The target was a UspA domain-containing protein from Solirubrobacterales.

Target sequence: MSTIVVGYDGTEGADVALCEAASLARDLGDRLVLVFSYEVSRLGGEVADYADALRQYGRGVLERGRSQDVLHGLDVELREVEQRPAHGLIAIADEYDARMIVTGSYGERPLKGILVGSTPYRLMHLSERPVLVVRSGGQDGS

Starting minibinder: MEYKKKDDDDYLRLRIEDDFLYIARSSKDKKGIDIELRFKIKDGKSEEELLKLMSEDTIEILLKFSRRYPVFREALKELSS

Modelled complex:
């Protein structure tokens, strides 16, 4: 009956994280909120036009995420939020009183002159809620 | 800050920093996935009391993960000792 918030940007890393979040949601009886968090850069011309384009792009990303077979049978809500990525995830998690925040490991990503920050690093420093970071590929301290 | 590292089937690392417990599992297989969980814990710096510093929700999450990632059973043992 609780909520798991998942940062989702459509990357392969986000897909891996989404699969783990879906498994947890089933095991815990939770619902999911998929969040596309974006911040508008001044480099993109008029701010209002750029914000609308990013929101629509984000909606498309979230809808494709929700359509994945791994989410079948789960209660899934979609949120686009105009905020720096980590702050957007935290704000949504606070709104839903979420059990935890899940994100993939992705770095800054230029998108039409817009930077997407390193969400896992910031979440580890800013969130009071549990945080799960999921990465594809073997990363060890060998 | 405290560190514990295990090294066999998968790499398991537990550490405490700034009232947070970090539990990381790294796959030996490059194609596997890596997981890092971070939980806030109660005021306490001793590893012998870690299980008492964790919420029931955090313990449940670890139990669920231990079904898919057996190396988390080692984490539960360390936290319960």

Every structure here was computed, and every verdict on binding is a prediction from a modelled interface, not a measurement.

## Step 1: R38T

With R38T, the binder was predicted to hold the target far less avidly than the starting design did. Position 38 lay on the binder's fourth strand, where arginine hydrogen-bonded to the backbone of target L123, M124, S127 and R129. Threonine kept the main-chain bond to target V131 and still touched M124, but lost those other bonds, presumably because it was too short to reach. The starting design remained the running best.

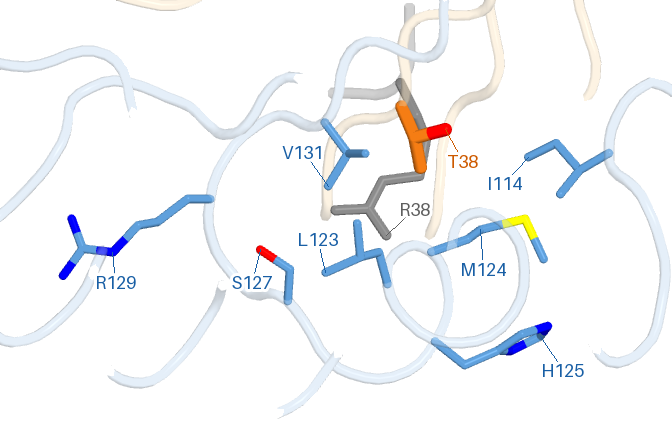
R38T near target L123, M124, S127, R129 and V131, with the old side chain in gray, the new one in orange and target residues in blue. In every panel, a dashed line is a polar contact in that particular model; the text counts only contacts that most of the models share.

## Step 2: R38K

Variant R38K came out as affinity-enhancing in the prediction and became the running best. Lysine kept the hydrogen bonds to the backbone of target M124, S127 and V131, while giving up L123 and R129. Nearby, binder F20 settled against target E128, as binder I33, E36 and K40 each lost some packing. A long, positively charged side chain seemed to suit the backbone oxygens where this target helix ended, although the contacts did not explain why lysine beat arginine.

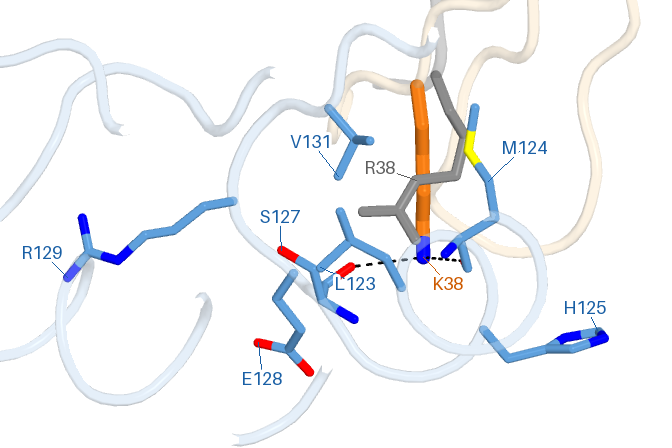
R38K beside target L123, M124, S127, E128, R129 and V131.

## Step 3: G32E, I33V and E36A

The G32E, I33V and E36A variant was expected to bind about as strongly as the running best, and was not carried forward. In a binder loop, G32E lost a backbone hydrogen bond to target G137. On the fourth strand, V33 added target V16 and V134 to the existing contact with E20, while A36 lost the salt bridge to target R135 but stayed paired with V133. Gains and losses may have cancelled, or each may have mattered little.

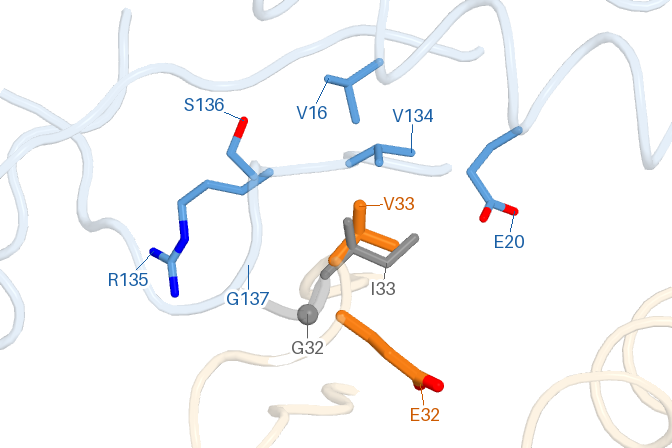
I33V and G32E with target V16, E20, V134, R135 and G137.

## Step 4: L37F and E60D

The bottom line on L37F with E60D was much poorer predicted binding, so neither was kept. On the binder's fourth strand, phenylalanine reached beyond target L132 to touch M100 and V131 as well. On the binder's helix, the shorter aspartate all but let go of target L28. The ring may have crowded the paired strands, or the helix contact may have been missed; this step could not separate the two.

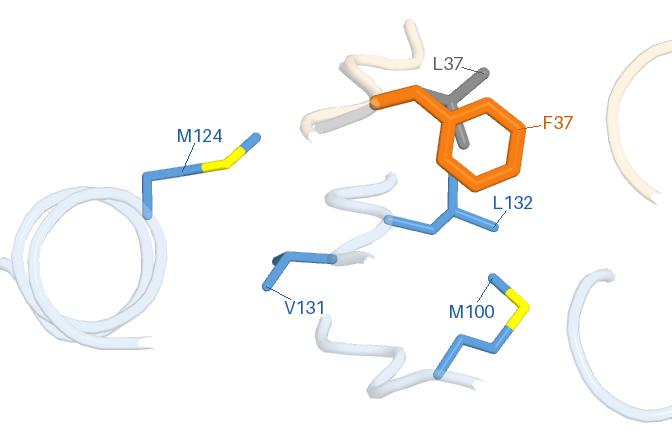
L37F among target M100, M124, V131 and L132.

## Step 5: I33V and F65W

Relative to the running best, I33V with F65W made the modelled interaction far weaker, and the pair was dropped. Binder V33 no longer rested on target E20 and only grazed its other neighbours. On the binder's helix, F65 had nestled against target L24 and L132; tryptophan kept L132 and hydrogen-bonded to E20, but lost L24. Since I33V had been tolerated in step 3, the bulkier ring was the likelier cause, though neither substitution was tested alone.

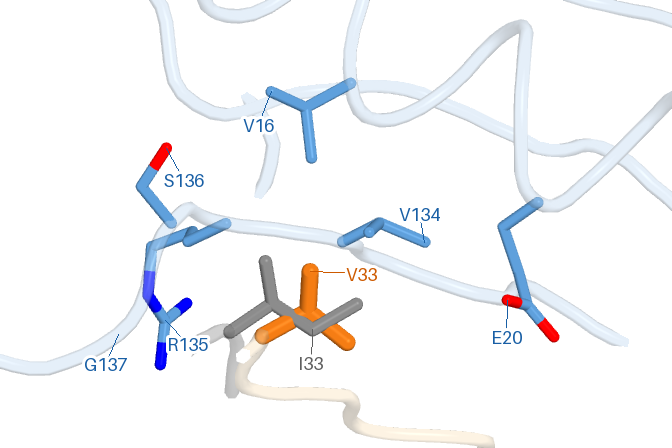
I33V near target V16, E20 and the stretch from V134 to G137.

## Step 6: D57A and F65L

For D57A with F65L, the predicted outcome was a loss of affinity, and the running best stood. Both substitutions lay on the binder's helix. Alanine removed the salt bridge to target R99, while leucine held on to target L24 but no longer reached L132. New contacts elsewhere, including binder I61 against target M100, did not make up the difference. The lost charge pair, the smaller hydrophobic side chain or both could have been responsible.

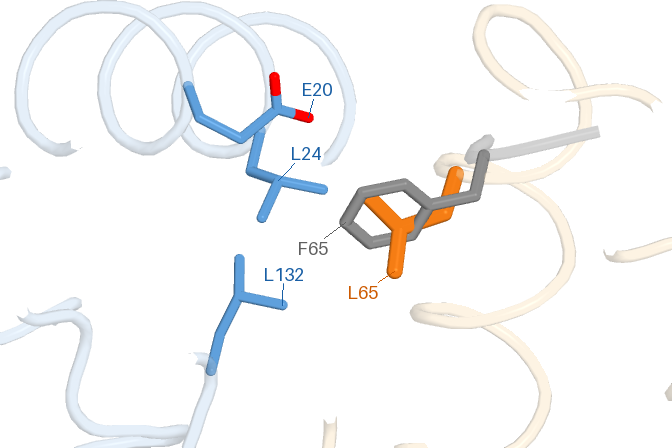
F65L facing target E20, L24 and L132.

## Step 7: K38R and E60F

With K38R and E60F, the binder was expected to grip the target much less avidly, and both were set aside. Arginine regained its bonds to the backbone of target L123 and R129, while binder F20 came away from target E128. Phenylalanine at binder position 60 lay against target L28, as glutamate had. Undoing step 2 probably explained part of the decline, and its size suggested an added cost from the phenylalanine that the contacts did not reveal.

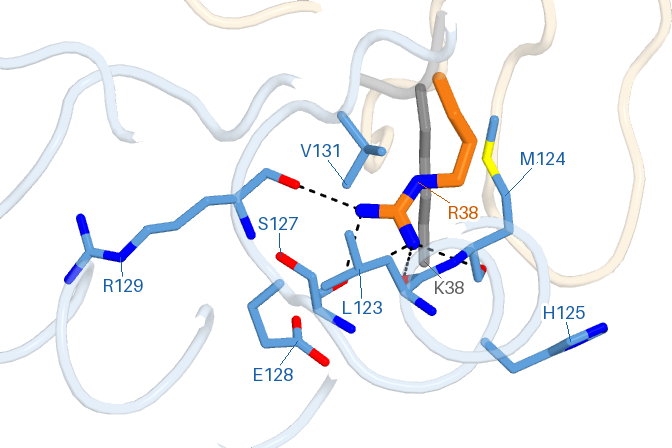
K38R alongside target L123, M124, S127, E128, R129 and V131.

## Step 8: K38L

Variant K38L was computed to be sharply affinity-lowering and was discarded. Lysine had hydrogen-bonded to the backbone of target M124 and S127, whereas with leucine the binder could not be placed reliably on the target, leaving no new contacts to interpret. Leucine's side chain has neither a charge nor a hydrogen-bond donor. Together with the threonine result, this suggested that the site called for both reach and a positively charged tip.

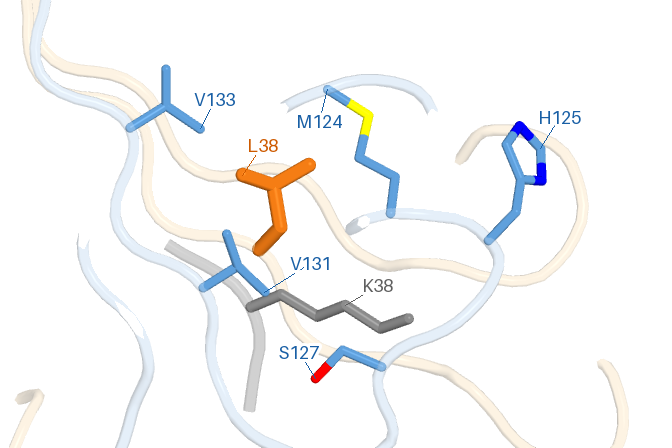
K38L with target M124, H125, S127, V131 and V133.

## Step 9: F20D and E60D

The F20D and E60D variant was predicted to bind far less strongly than the running best, and went no further. F20, on the binder's third strand, had leaned on target E128; aspartate found no lasting partner, perhaps because the two negative charges repelled each other. Binder D60 again barely reached target L28. E60D had now appeared in two large declines, but always with another substitution, so its share remained uncertain.

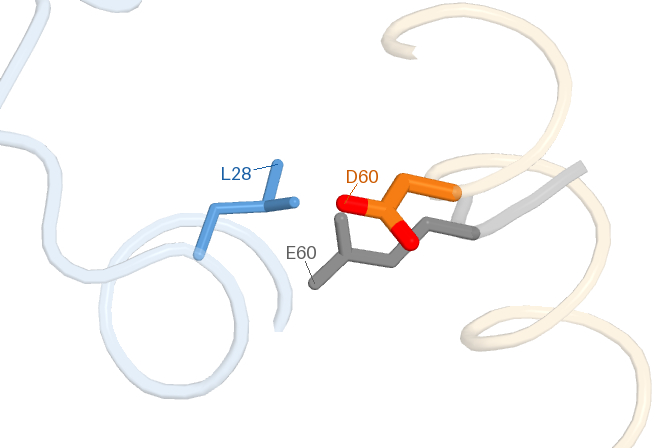
E60D next to target L28.

## Step 10: F65E

For F65E, the prediction came down to much poorer binding, and phenylalanine stayed. Glutamate gave up the packing against target L24 and L132 and made no stable contact in return. Other parts of the binder's helix loosened too: D57 lost its salt bridge to target R99, E60 left target L28, and K64 stopped packing against target D27. This lone substitution suggested that F65 anchored the helix on a hydrophobic patch where a charge would be costly to bury.

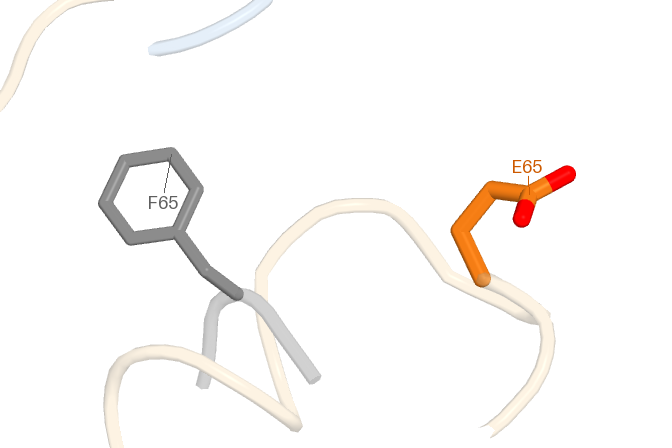
F65E, with the old binder superimposed on the new pose and no target residue near enough to draw.

## Step 11: I61A

Compared with the running best, I61A made the computed interaction much weaker, and it was not adopted. I61 sat one helical turn from binder F65 and rested against target R99. With alanine there, the model gave no trustworthy arrangement of the complex. Isoleucine's branched hydrocarbon probably helped seat the helix against the nonpolar stretch of that arginine, a space that a methyl group could not fill.

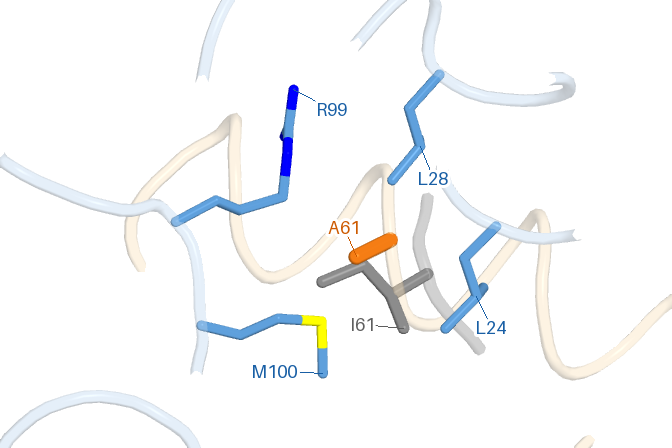
I61A amid target L24, L28, R99 and M100.

## Step 12: Y22A, K30N and L37F

The predicted result of Y22A, K30N and L37F was a large loss of affinity, leaving the running best unchanged. On the binder's third strand, Y22A removed a faint contact with target M124, while N30, in a loop, gained a backbone bond to target G138. Binder F37 spread across target M100, P130, V131 and L132, but binder I35 lost target L132 and binder F20 lost target E128. A second decline involving L37F supported the idea of crowding without proving it.

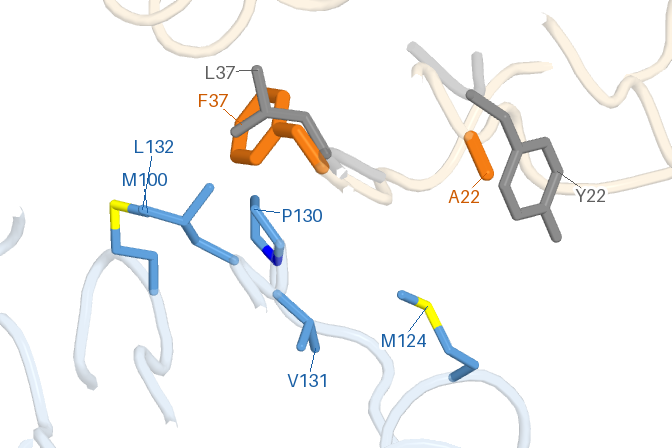
L37F and Y22A with target M100, M124, P130, V131 and L132.

## Step 13: E60A, K64N and Y69W

With E60A, K64N and Y69W, the binder was predicted to hold the target much as before, so the running best stayed. On the binder's helix, A60 only brushed target L28, and N64 exchanged packing on target D27 and L28 for hydrogen bonds to S23 and D27 and contact with L24. In the following loop, W69 lost tyrosine's hydrogen bond to target E20. The new bonds may have offset the losses; in this combination, at least, glutamate at 60 was dispensable.

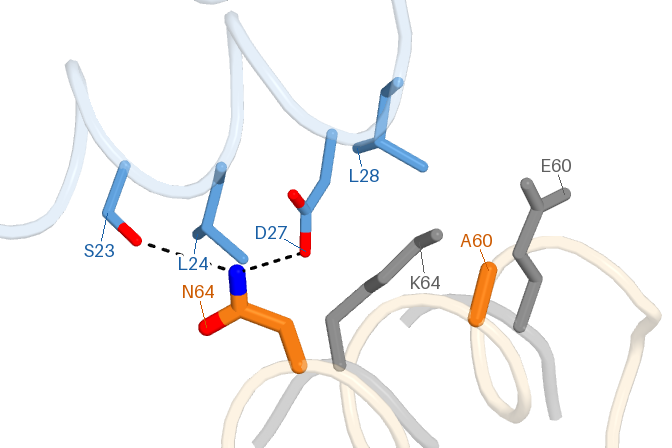
K64N and E60A opposite target S23, L24, D27 and L28.

## Step 14: I35L and E36Q

The variant carrying I35L and E36Q was modelled as affinity-enhancing and became the running best. On the binder's fourth strand, leucine kept the contact with target L132 and added V134. Glutamine preserved the backbone bond to target V133 but gave up the salt bridge to R135, which had also been lost without net harm in step 3. A better hydrophobic fit at 35 was a plausible explanation, although the credit belonged to the pair.

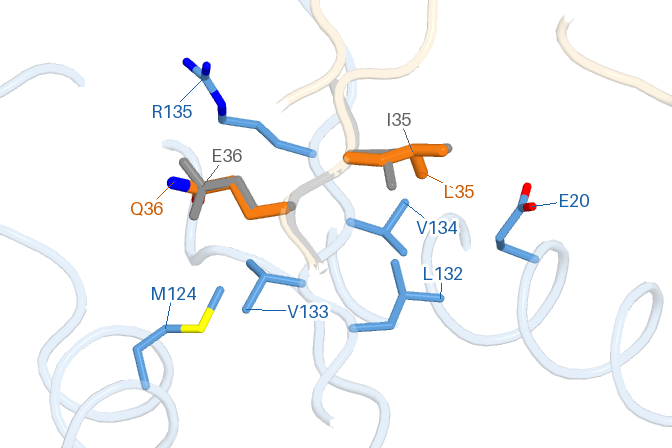
E36Q and I35L along target L132, V133, V134 and R135.

## Step 15: K30P, L50I and R67K

Relative to that new running best, K30P, L50I and R67K made the predicted interaction stronger, and all three were carried forward. In the binder's loops, P30 only skimmed target G137 and G138, as lysine had, and position 50 had no consistent target contact before or after. On the helix, K67 kept the salt bridge to target D27 and added packing against it, while binder K64 lost a hydrogen bond to that residue's backbone. Proline may have stiffened its loop, but the contacts offered no clear explanation.

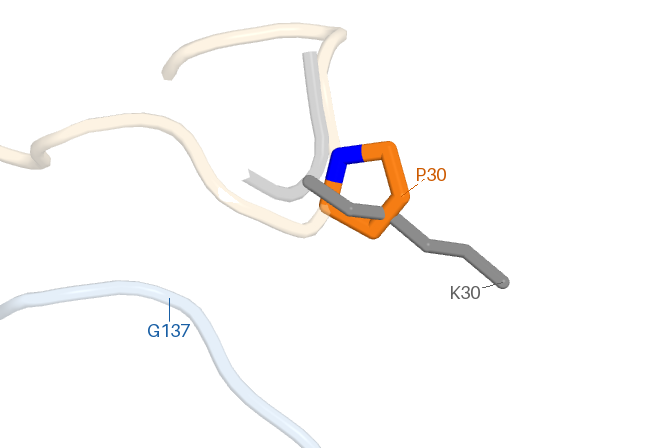
K30P near target G137.

## Step 16: Y69H

For Y69H, the computed outcome was a loss of affinity, and tyrosine was retained. Just beyond the binder's helix, Y69 had both hydrogen-bonded to target E20 and lain against it; histidine kept only the bond. Binder K67 also lost its packing on target D27, although binder I33 and D34 gained contacts with target E20 and R135, respectively. Tyrosine's longer reach probably let it supply packing and a hydrogen bond together.

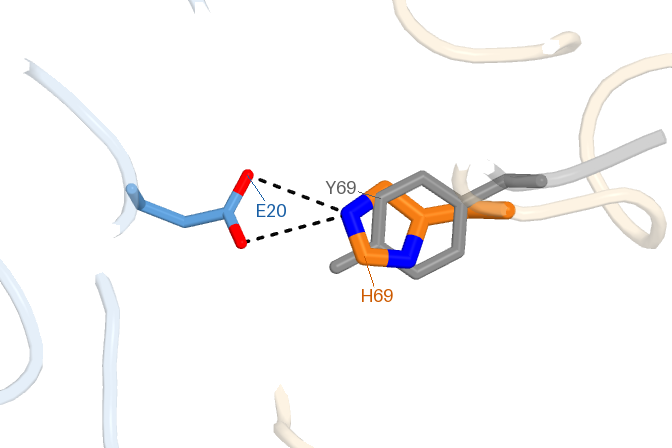
Y69H beside target E20.

## The overall best and what the predictions favored

The overall best design came from step 15 and carried K30P, I35L, E36Q, R38K, L50I and R67K. It was predicted to bind far better than the start, and its interface was modelled with confidence.

Final sequence: MEYKKKDDDDYLRLRIEDDFLYIARSSKDPKGIDLQLKFKIKDGKSEEEILKLMSEDTIEILLKFSKRYPVFREALKELSS

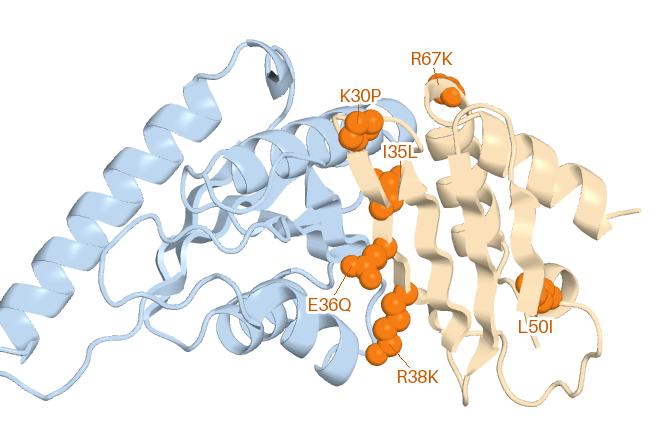
The whole final complex, with the target in pale blue, the binder in pale orange and side chains that differ from the start as orange spheres.

The predictions favored a binder strand whose backbone, at positions 34, 36 and 38, paired with target R135, V133 and V131. Leucines at binder 35 and 37 suited the hydrophobic surface around target L132 and V134, and position 36 did not need its salt bridge. Position 38 needed a long, positively charged donor, preferably lysine, for the backbone of target M124 and S127.

They also favored a binder helix anchored by substantial hydrophobic side chains, with I61 against target L24 and R99, and F65 against target L24 and L132. Around that core, binder K67, R68 and Y69 met the target's acidic D27 and E20, and binder F20 rested on target E128.

The clearest things to avoid were threonine or leucine at binder position 38, alanine at 61, glutamate at 65 and, less severely, histidine at 69. Phenylalanine at 37 or 60, aspartate at 20 or 60, alanine at 57, and tryptophan or leucine at 65 also looked unfavorable in the predictions, though each was seen only alongside other substitutions.